Engineer: The target is a tetratricopeptide repeat protein from Nitrospirota: MSDPVTHASNQTVHPAERYERGIALKKAGLYKAAIEQLELATVDRSLAVKAYAQIGLCYKLSGRYEEAVPAFQQALKATPVSSKETVQILYVLGRTLESLGRIAETLEAYRWIRREDSEYRDVAERIERLSTRRPTVPAKTS

The starting minibinder is: MIEEKLSLEEAKKELKEILKNAKKGDELYAKNDDPGYPEPIIIKIDAETDENDIEFLEADLDDLKEDGYYFVIRKKE

Co-folded model of the target and the binder:
């Protein structure tokens, strides 16, 4: 009975434990429950980047692309973000934006990746295609 | 060297196996035979790769599959 969380009626579990619970729930495909746990982990600044990024992944994996975008953007704002983390988050964000037809934002994300790692994945080719590609039906204007 | 084509689910499983046996040197690639996709993408897994990174890589594989990429494991020996 030395755990302060036990004394505080379990309202505030250690953020790292919340994060690990969220990851386990995500791996089980329980995305809503995962997001709830991961949101509680975002209060710890040392975990905020990872927690927001994982929330974004949960939204994306459950097909909720519009909701994934602000989660990934929050992860990028929770600086400092390492160059490696920046590129990882920007790539999934860019792919999510591309699936949504938000091309201007997609190009911004991909150009940021190129500044960090000029040969990352297929980013250079994607920029080229998106700069000359015709919009398809369901793509959003702007 | 041995190259084997993998389904999306097999490729995701291989990410974890490559991480567990990183010194073995197996490599995962994404390939697309359509014009405009000239080079395979190597899916890098190294000593700094952790479980969090694997989850990003799985999401990346989903996106690459949507674009028409297929996956190949290149096994040493």
């Amino acid at each position: 009975m030395s755990d302060p969380v036990t004394h505080a009626s379990n309202q505030t579990v250690h953020p790292a434990e919340r994060y690990e619970r969220g990851i386990a729930l995500k791996k089980a495909g329980l995305y809503k429950a995962a997001i709830e746990q991961l949101e509680l982990a975002t209060v710890d600044r040392s975990l905020a980047v990872k927690a927001y990024a994982q929330i974004g992944l949960c939204y994306k994996l459950s097909g909720r692309y519009e909701e994934a975008v602000p989660a990934f953007q929050q992860a990028l704002k929770a600086t400092p973000v390492s160059s490696k983390e920046t590129v990882q988050i920007l790539y999934v964000l860019g792919r999510t934006l591309e699936s949504l037809g938000r091309i201007a934002e997609t190009l911004e994300a991909y150009r940021w990746i190129r500044r960090e790692d000029s040969e990352y994945r297929d980013v250079a080719e994607r920029i080229e295609r998106l700069s000359t590609r015709r919009p398809t039906v369901p793509a959003k204007t702007s | 060297m041995i190259e084997e084509k993998l389904s999306l689910e097999e490729a995701k499983k291989e990410l974890k196996e490559i991480l567990k046996n990183a010194k073995k040197g197996d490599e995962l690639y994404a390939k697309n035979d359509d014009p405009g996709y000239p080079e395979p993408i190597i899916i890098k897994i190294d000593a700094e790769t952790d479980e969090n990174d694997i989850e990003f890589l799985e999401a990346d594989l989903d996106d690459l599959k949507e674009d028409g990429y297929y996956f190949v494991i290149r096994k040493k020996e």

Analyst: Every structure and binding outcome discussed here is a computed prediction rather than a measurement.

Engineer: The first mutant is L64H/Y69R. The binder's Leu64, on helix 2, grazes target Tyr91, Arg95 and Asp122, and its loop residue Tyr69 grazes Asp122. Is this mutant worse at binding than the starting design?

Analyst: Yes, it is predicted to be far worse, so the starting design remains our template, the best design so far. His64 only brushes target Arg95, Arg69 has no lasting contact, and binder Phe56 loses target Ala53. The old side chains may help support the binder's fold.

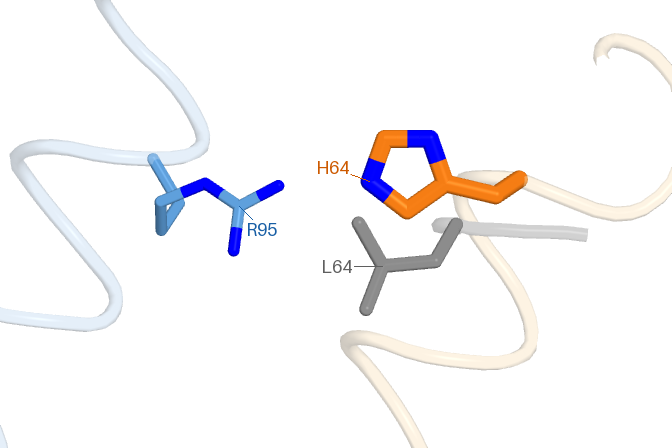
L64H near target Arg95, with the old binder overlaid on the new pose, the old side chain gray, the new one orange and the target blue. In every panel, a dashed line is a polar contact in that particular model; the description keeps to bonds found in a majority of the models.

Engineer: Y37K/D50T changes binder loop positions. Tyr37 rests against target Arg129, while Asp50 has no regular partner. Is binding enhanced?

Analyst: Yes, predicted binding is enhanced, and this becomes the template. Lys37 sits near the similarly charged target Arg126, and Thr50 makes no lasting contact. Binder Glu55 gains a salt bridge to target Lys27 but loses its hydrogen bond to Gln54. These contacts don't clearly explain the gain.

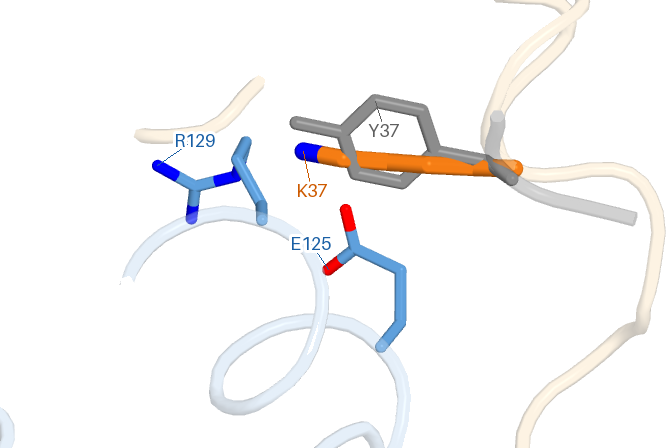
Y37K with target Glu125 and Arg129.

Engineer: Binder Ile41, in a loop, lies against target Arg121 and Asp122, while binder Leu57, on helix 2, skims Arg121. Describe the change in predicted affinity from I41W/L57D.

Analyst: Predicted affinity falls sharply, so the template stays. Trp41 only grazes Arg121, Asp57 has no stable partner, and the binder shifts. Its Asp53 loses target Gln88, and its Glu55 loses target Lys26 and Lys27. Added bulk or a charge replacing leucine may disturb how helix 2 sits.

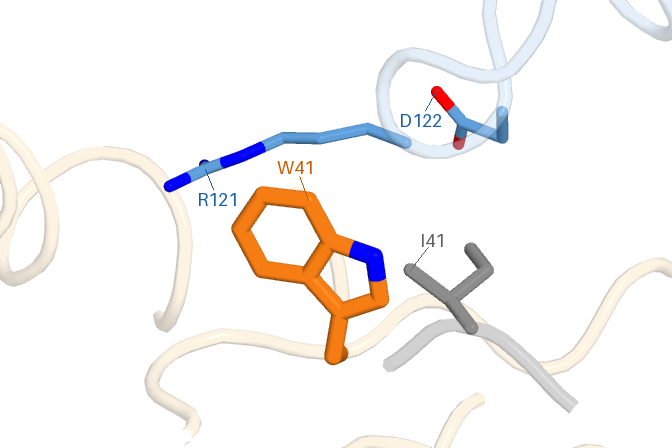
I41W with target Arg121 and Asp122.

Engineer: On binder helix 2, Glu55 forms salt bridges with target Lys26 and Lys27 and touches Gln54. Its neighbor Phe56 nestles among target Ala53, Leu57, Gln88, Ile89 and Val92. Could E55K/F56Y cost the binder some grip?

Analyst: Yes, the predicted grip loosens greatly, and no reliable bound arrangement emerges. Lys55 might repel the target lysines, and tyrosine's hydroxyl might suit the largely nonpolar patch poorly. Neither mutation is kept.

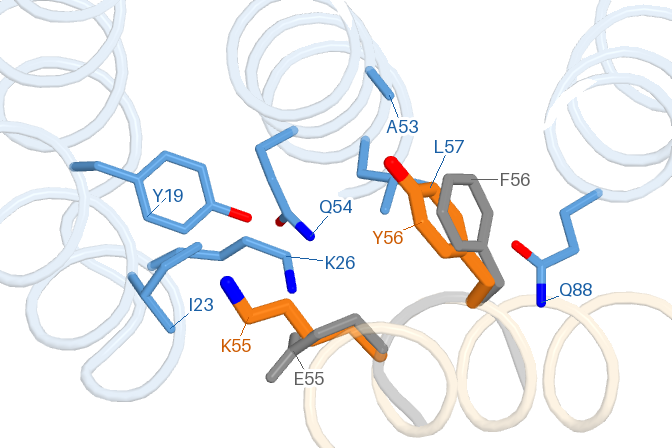
E55K/F56Y overlaid on the template's pose, with target residues including Lys26, Ala53, Gln54 and Leu57.

Engineer: I41E/F56M replaces the binder's isoleucine beside target Arg121 and Asp122, and its phenylalanine in that nonpolar patch. Would binding get stronger?

Analyst: No, it is expected to weaken greatly, and the template stands. Glu41 only brushes Arg121 despite their opposite charges. Met56 keeps target Gln88 and Ile89 but loses Ala53, Leu57 and Val92, suggesting that a flexible chain fills the patch less well than a ring.

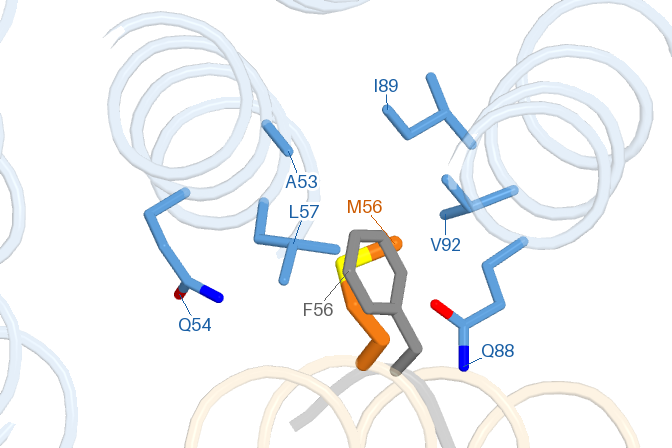
F56M with target Ala53, Gln54, Leu57, Gln88, Ile89 and Val92.

Engineer: D53E/F56R changes the same ring along with Asp53 on binder helix 2, which forms a salt bridge with target Lys84 and a hydrogen bond with Gln88. Is this mutant worse than the template?

Analyst: Yes, it is predicted to bind far worse and is dropped. Its placement is uncertain, but arginine would bring charge into a nonpolar patch, and the longer glutamate could misalign the polar contacts.

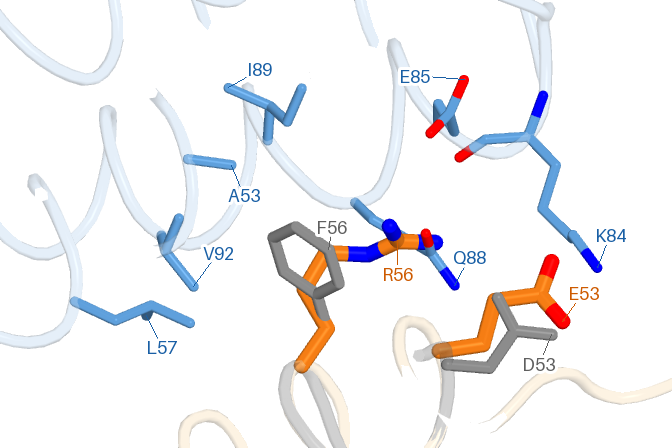
D53E/F56R overlaid on the template's pose, with target residues including Lys84, Gln88, Ile89 and Val92.

Engineer: F56I/L64I alters binder Phe56, in the patch around target Ile89, and binder Leu64, which skims target Tyr91, Arg95 and Asp122. Is binding enhanced?

Analyst: No, computed binding is greatly diminished, with no dependable pose, so the template is unchanged. Isoleucine is hydrophobic, but it branches near the backbone, which may suit both the helix and the patch less well.

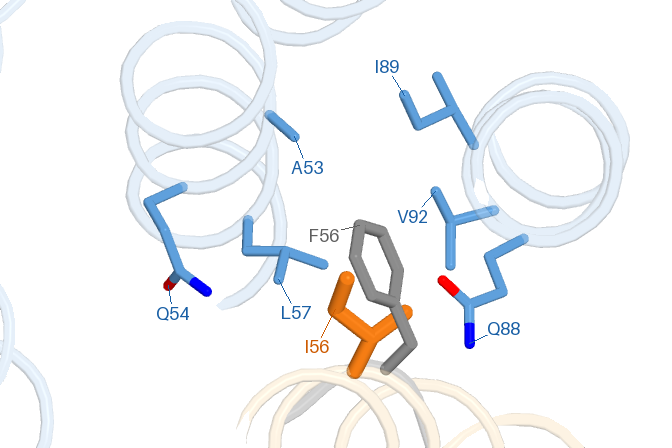
F56I overlaid on the template's pose, with target residues including Ala53, Leu57, Ile89 and Val92.

Engineer: Binder Leu19, on helix 1, has no lasting target contact, while its loop residue Ile43 leans on target Arg121. How does predicted affinity change with L19K/I43F?

Analyst: Predicted affinity rises, and both mutations enter the template. Lys19 stays out of the interface, Phe43 lies against Arg121, and binder Asn52 gains a hydrogen bond to target Gln54. An aromatic ring may suit arginine's flat, charged group, though neither mutation is tested alone.

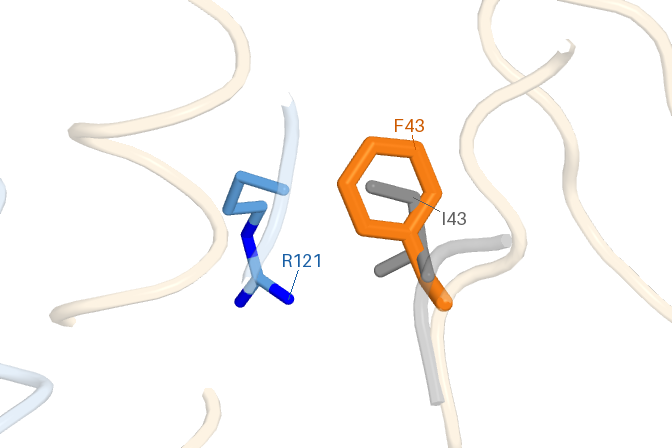
I43F with target Arg121.

Engineer: Binder Ile42 is a loop residue with no regular target partner. In this template, Glu55 pairs with target Lys26 and hydrogen-bonds to Gln54. Could I42K/E55Y cost some grip?

Analyst: No, the modelled grip tightens, making this the template. Lys42 has no lasting contact, while Tyr55 lies across target Ile23, Lys27 and Gln54. That broader packing may outweigh the loss of Glu55's polar contacts and of binder Asn52's bond to Gln54, although Lys42 could also contribute.

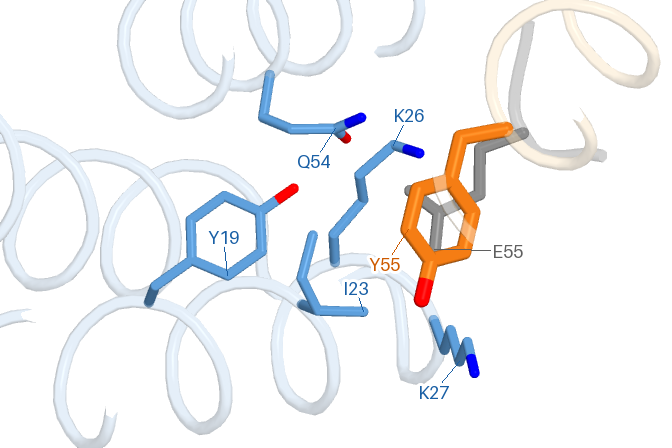
E55Y with target Tyr19, Ile23, Lys26, Lys27 and Gln54.

Engineer: Binder Phe56 now touches target Ala53, Gln88, Ile89 and Val92. Along the same helix, Asp60 rests on target Tyr91 and forms a salt bridge with Arg121. With F56V/D60E, would binding get stronger?

Analyst: No, it is predicted to weaken greatly, so the template stays. Glu60 retains the old contacts and adds a hydrogen bond to target Tyr120. However, Val56 loses Ala53 and Ile89, and binder Asp53 loses its bond to Gln88. Valine is probably too small for the patch.

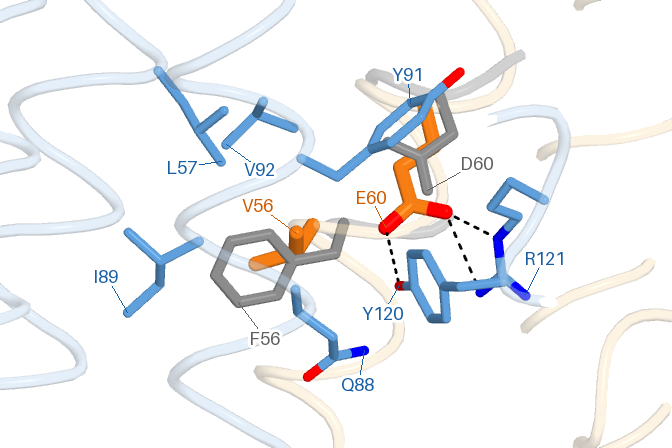
F56V/D60E with target residues including Gln88, Tyr91, Val92, Tyr120 and Arg121.

Engineer: F43N/D60L replaces the binder's ring against target Arg121 and the acid paired with that arginine. Is this mutant worse than the template?

Analyst: Yes, predicted binding is far worse, and it is set aside. Asn43 hydrogen-bonds to Arg121, Leu60 touches target Tyr91 and Val92, and binder Ala59 gains target Lys60 and Leu61. Binder Pro38, Asn52 and Phe56 lose target Glu125, Lys50 and Ala53, respectively. The new contacts apparently cannot replace the salt bridge and lost packing.

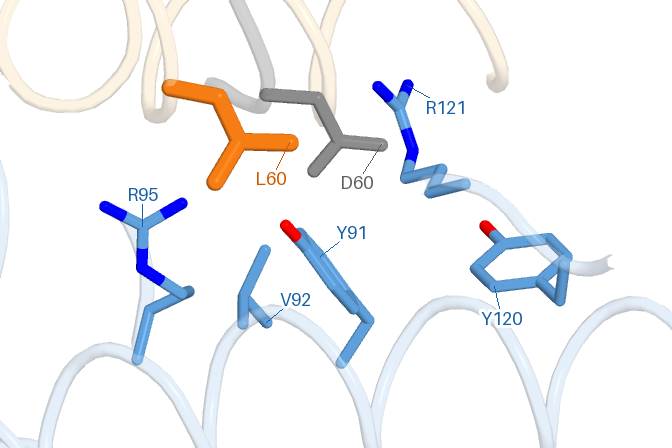
D60L with target Tyr91, Val92, Arg95, Tyr120 and Arg121.

Engineer: Binder Ile41 leans on target Arg121, and binder Tyr55 covers target Ile23, Lys27 and Gln54. Is binding enhanced by I41Q/Y55V?

Analyst: No, modelled binding is greatly diminished, and the template holds. Gln41 still touches Arg121 and adds a hydrogen bond to it, while Val55 reaches only Gln54. Reduced nonpolar surface at either position could be responsible.

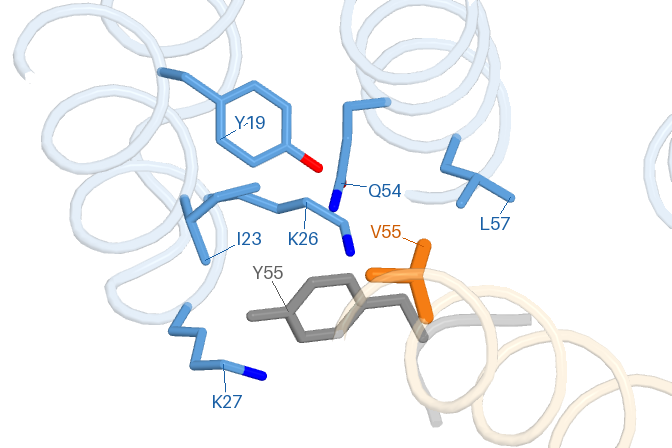
Y55V with target residues including Ile23, Lys27 and Gln54.

Engineer: Binder Asp60 pairs with target Arg121. Asp63, also on helix 2, forms a salt bridge with target Lys60 and meets Arg95 through packing and a backbone hydrogen bond. Describe the change in predicted affinity from D60Y/D63Y.

Analyst: Predicted affinity falls steeply, and neither mutation is kept. No trustworthy pose emerges, but bulky neutral rings would remove the charge pairing and might crowd this basic surface.

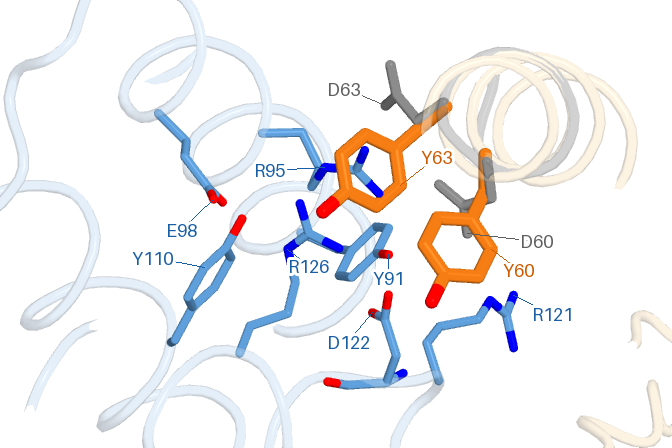
D60Y/D63Y overlaid on the template's pose, with target residues including Tyr91, Arg95 and Arg121.

Engineer: F56I/D60P changes the binder's ring beside target Ile89 and its acid beside target Tyr91 and Arg121. Could that cost some grip?

Analyst: Yes, the predicted grip loosens severely, leaving the template in place. The binder cannot be placed reliably. Beyond the missing ring and charge, proline lacks a backbone amide hydrogen and may distort helix 2.

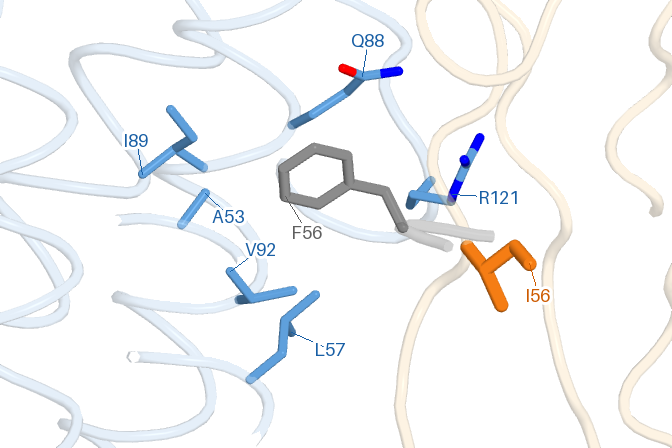
F56I overlaid on the template's pose, with target residues including Ala53, Ile89, Val92 and Arg121.

Engineer: D60Q/D63W replaces the binder aspartates paired with target Arg121 and Lys60, respectively. Would binding get stronger?

Analyst: No, it is expected to weaken, though less drastically than with tyrosines there, and the template stays. Gln60 rests on target Tyr91 and hydrogen-bonds to Tyr120 and Arg121. Trp63 lies against target Lys60, Val92 and Arg95. These contacts may partly offset the lost salt bridges.

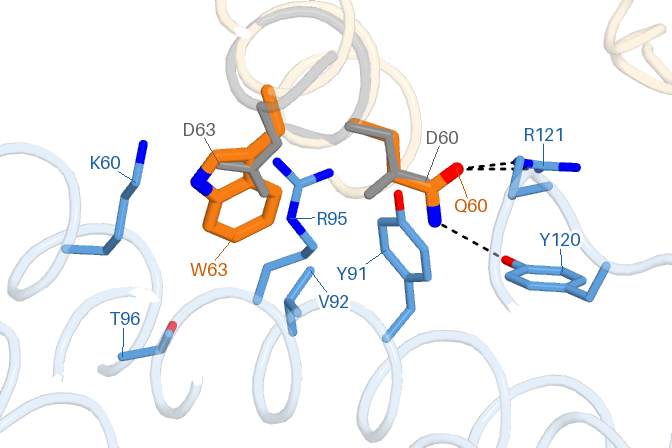
D60Q/D63W with target residues including Lys60, Tyr91, Arg95, Tyr120 and Arg121.

Engineer: Binder Phe56 fills the nonpolar patch, while Asp62 on the same helix just grazes target Leu61. Is F56A/D62S worse than the template?

Analyst: Yes, it is predicted to bind far worse and is not carried forward. There is no dependable pose to inspect, but alanine would probably leave much of the patch uncovered.

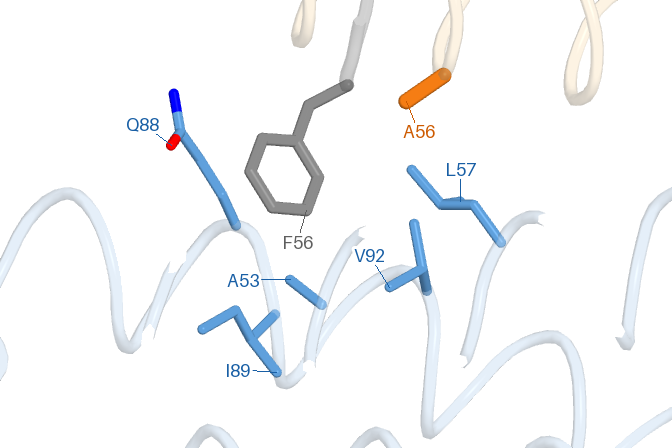
F56A with target Ala53, Leu57, Gln88, Ile89 and Val92.

Engineer: Binder Gly36, in a loop, skims target Glu125, and binder Asp60 meets target Tyr91 and Arg121. Does G36S/D60V enhance binding?

Analyst: No, predicted binding is greatly diminished, so the template remains. The bound arrangement is uncertain. Valine cannot form the salt bridge, and serine might restrict a loop shape that glycine allows.

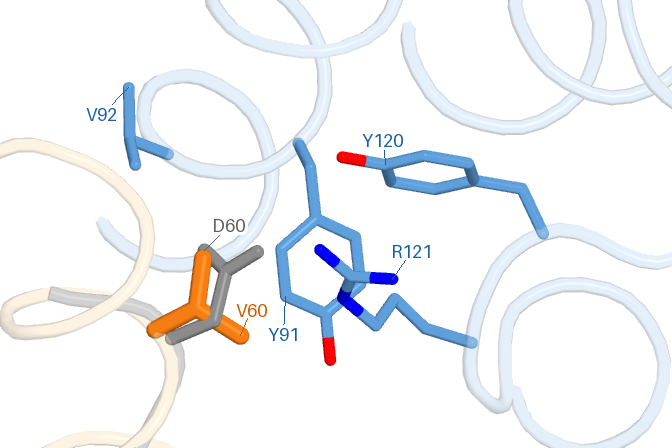
D60V overlaid on the template's pose, with target Tyr91, Val92, Tyr120 and Arg121.

Engineer: Binder Lys31, on strand 2, has no regular target partner, while binder Tyr55 spans target Ile23, Lys27 and Gln54. What happens to predicted affinity with K31I/Y55I?

Analyst: Predicted affinity holds about steady, and the template is retained. Ile31 makes no lasting contact, and Ile55 touches only Gln54. Tyrosine's wider reach thus seems dispensable, so losing it may not by itself explain the I41Q/Y55V result.

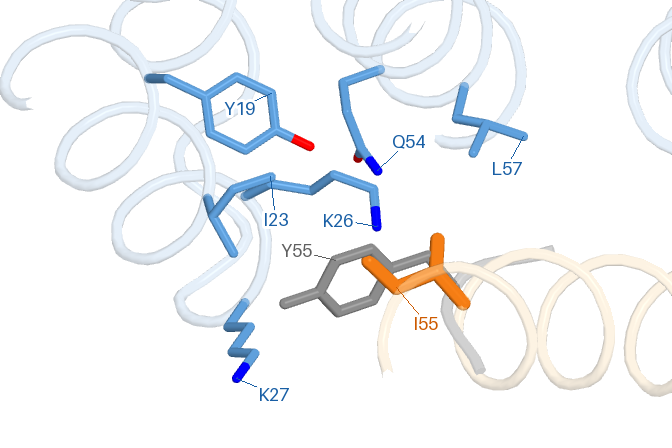
Y55I with target residues including Ile23, Lys27 and Gln54.

Engineer: Which design is best overall?

Analyst: The one carrying L19K/Y37K/I42K/I43F/D50T/E55Y. It is predicted to bind far better than the start, with a confidently modelled interface. Its sequence is: MIEEKLSLEEAKKELKEIKKNAKKGDELYAKNDDPGKPEPIKFKIDAETTENDIYFLEADLDDLKEDGYYFVIRKKE

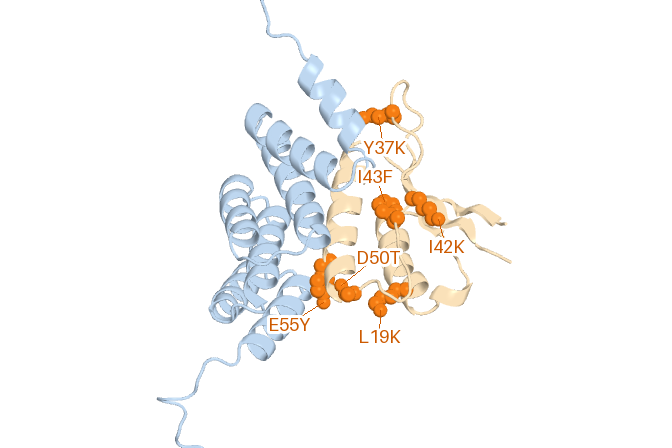
The final complex, with the target pale blue, the binder pale orange and side chains that differ from the start as orange spheres.

Engineer: What does this target want from a binder?

Analyst: The predictions favor a helix with an aromatic anchor flanked by acids. Binder Phe56 covers target Ala53, Gln88, Ile89 and Val92. Among the binder's acids, Asp53 pairs with target Lys84, Asp60 with target Arg121, Asp63 with target Lys60, and Asp67 with target Arg95 and Arg126.

Around that core, they favor hydrophobic loop residues, binder Ile41 and Phe43, against target Arg121. Binder position 55 needs no acid: tyrosine is favored, and the isoleucine mutant does about as well.

They disfavor replacing binder Phe56, Asp60 or Ile41. Every mutant that does so loses predicted affinity, although each also carries another mutation. Putting polar or charged residues at binder Leu57 or Leu64 also looks risky, and added hydrogen bonds do not appear to repay lost nonpolar packing or salt bridges.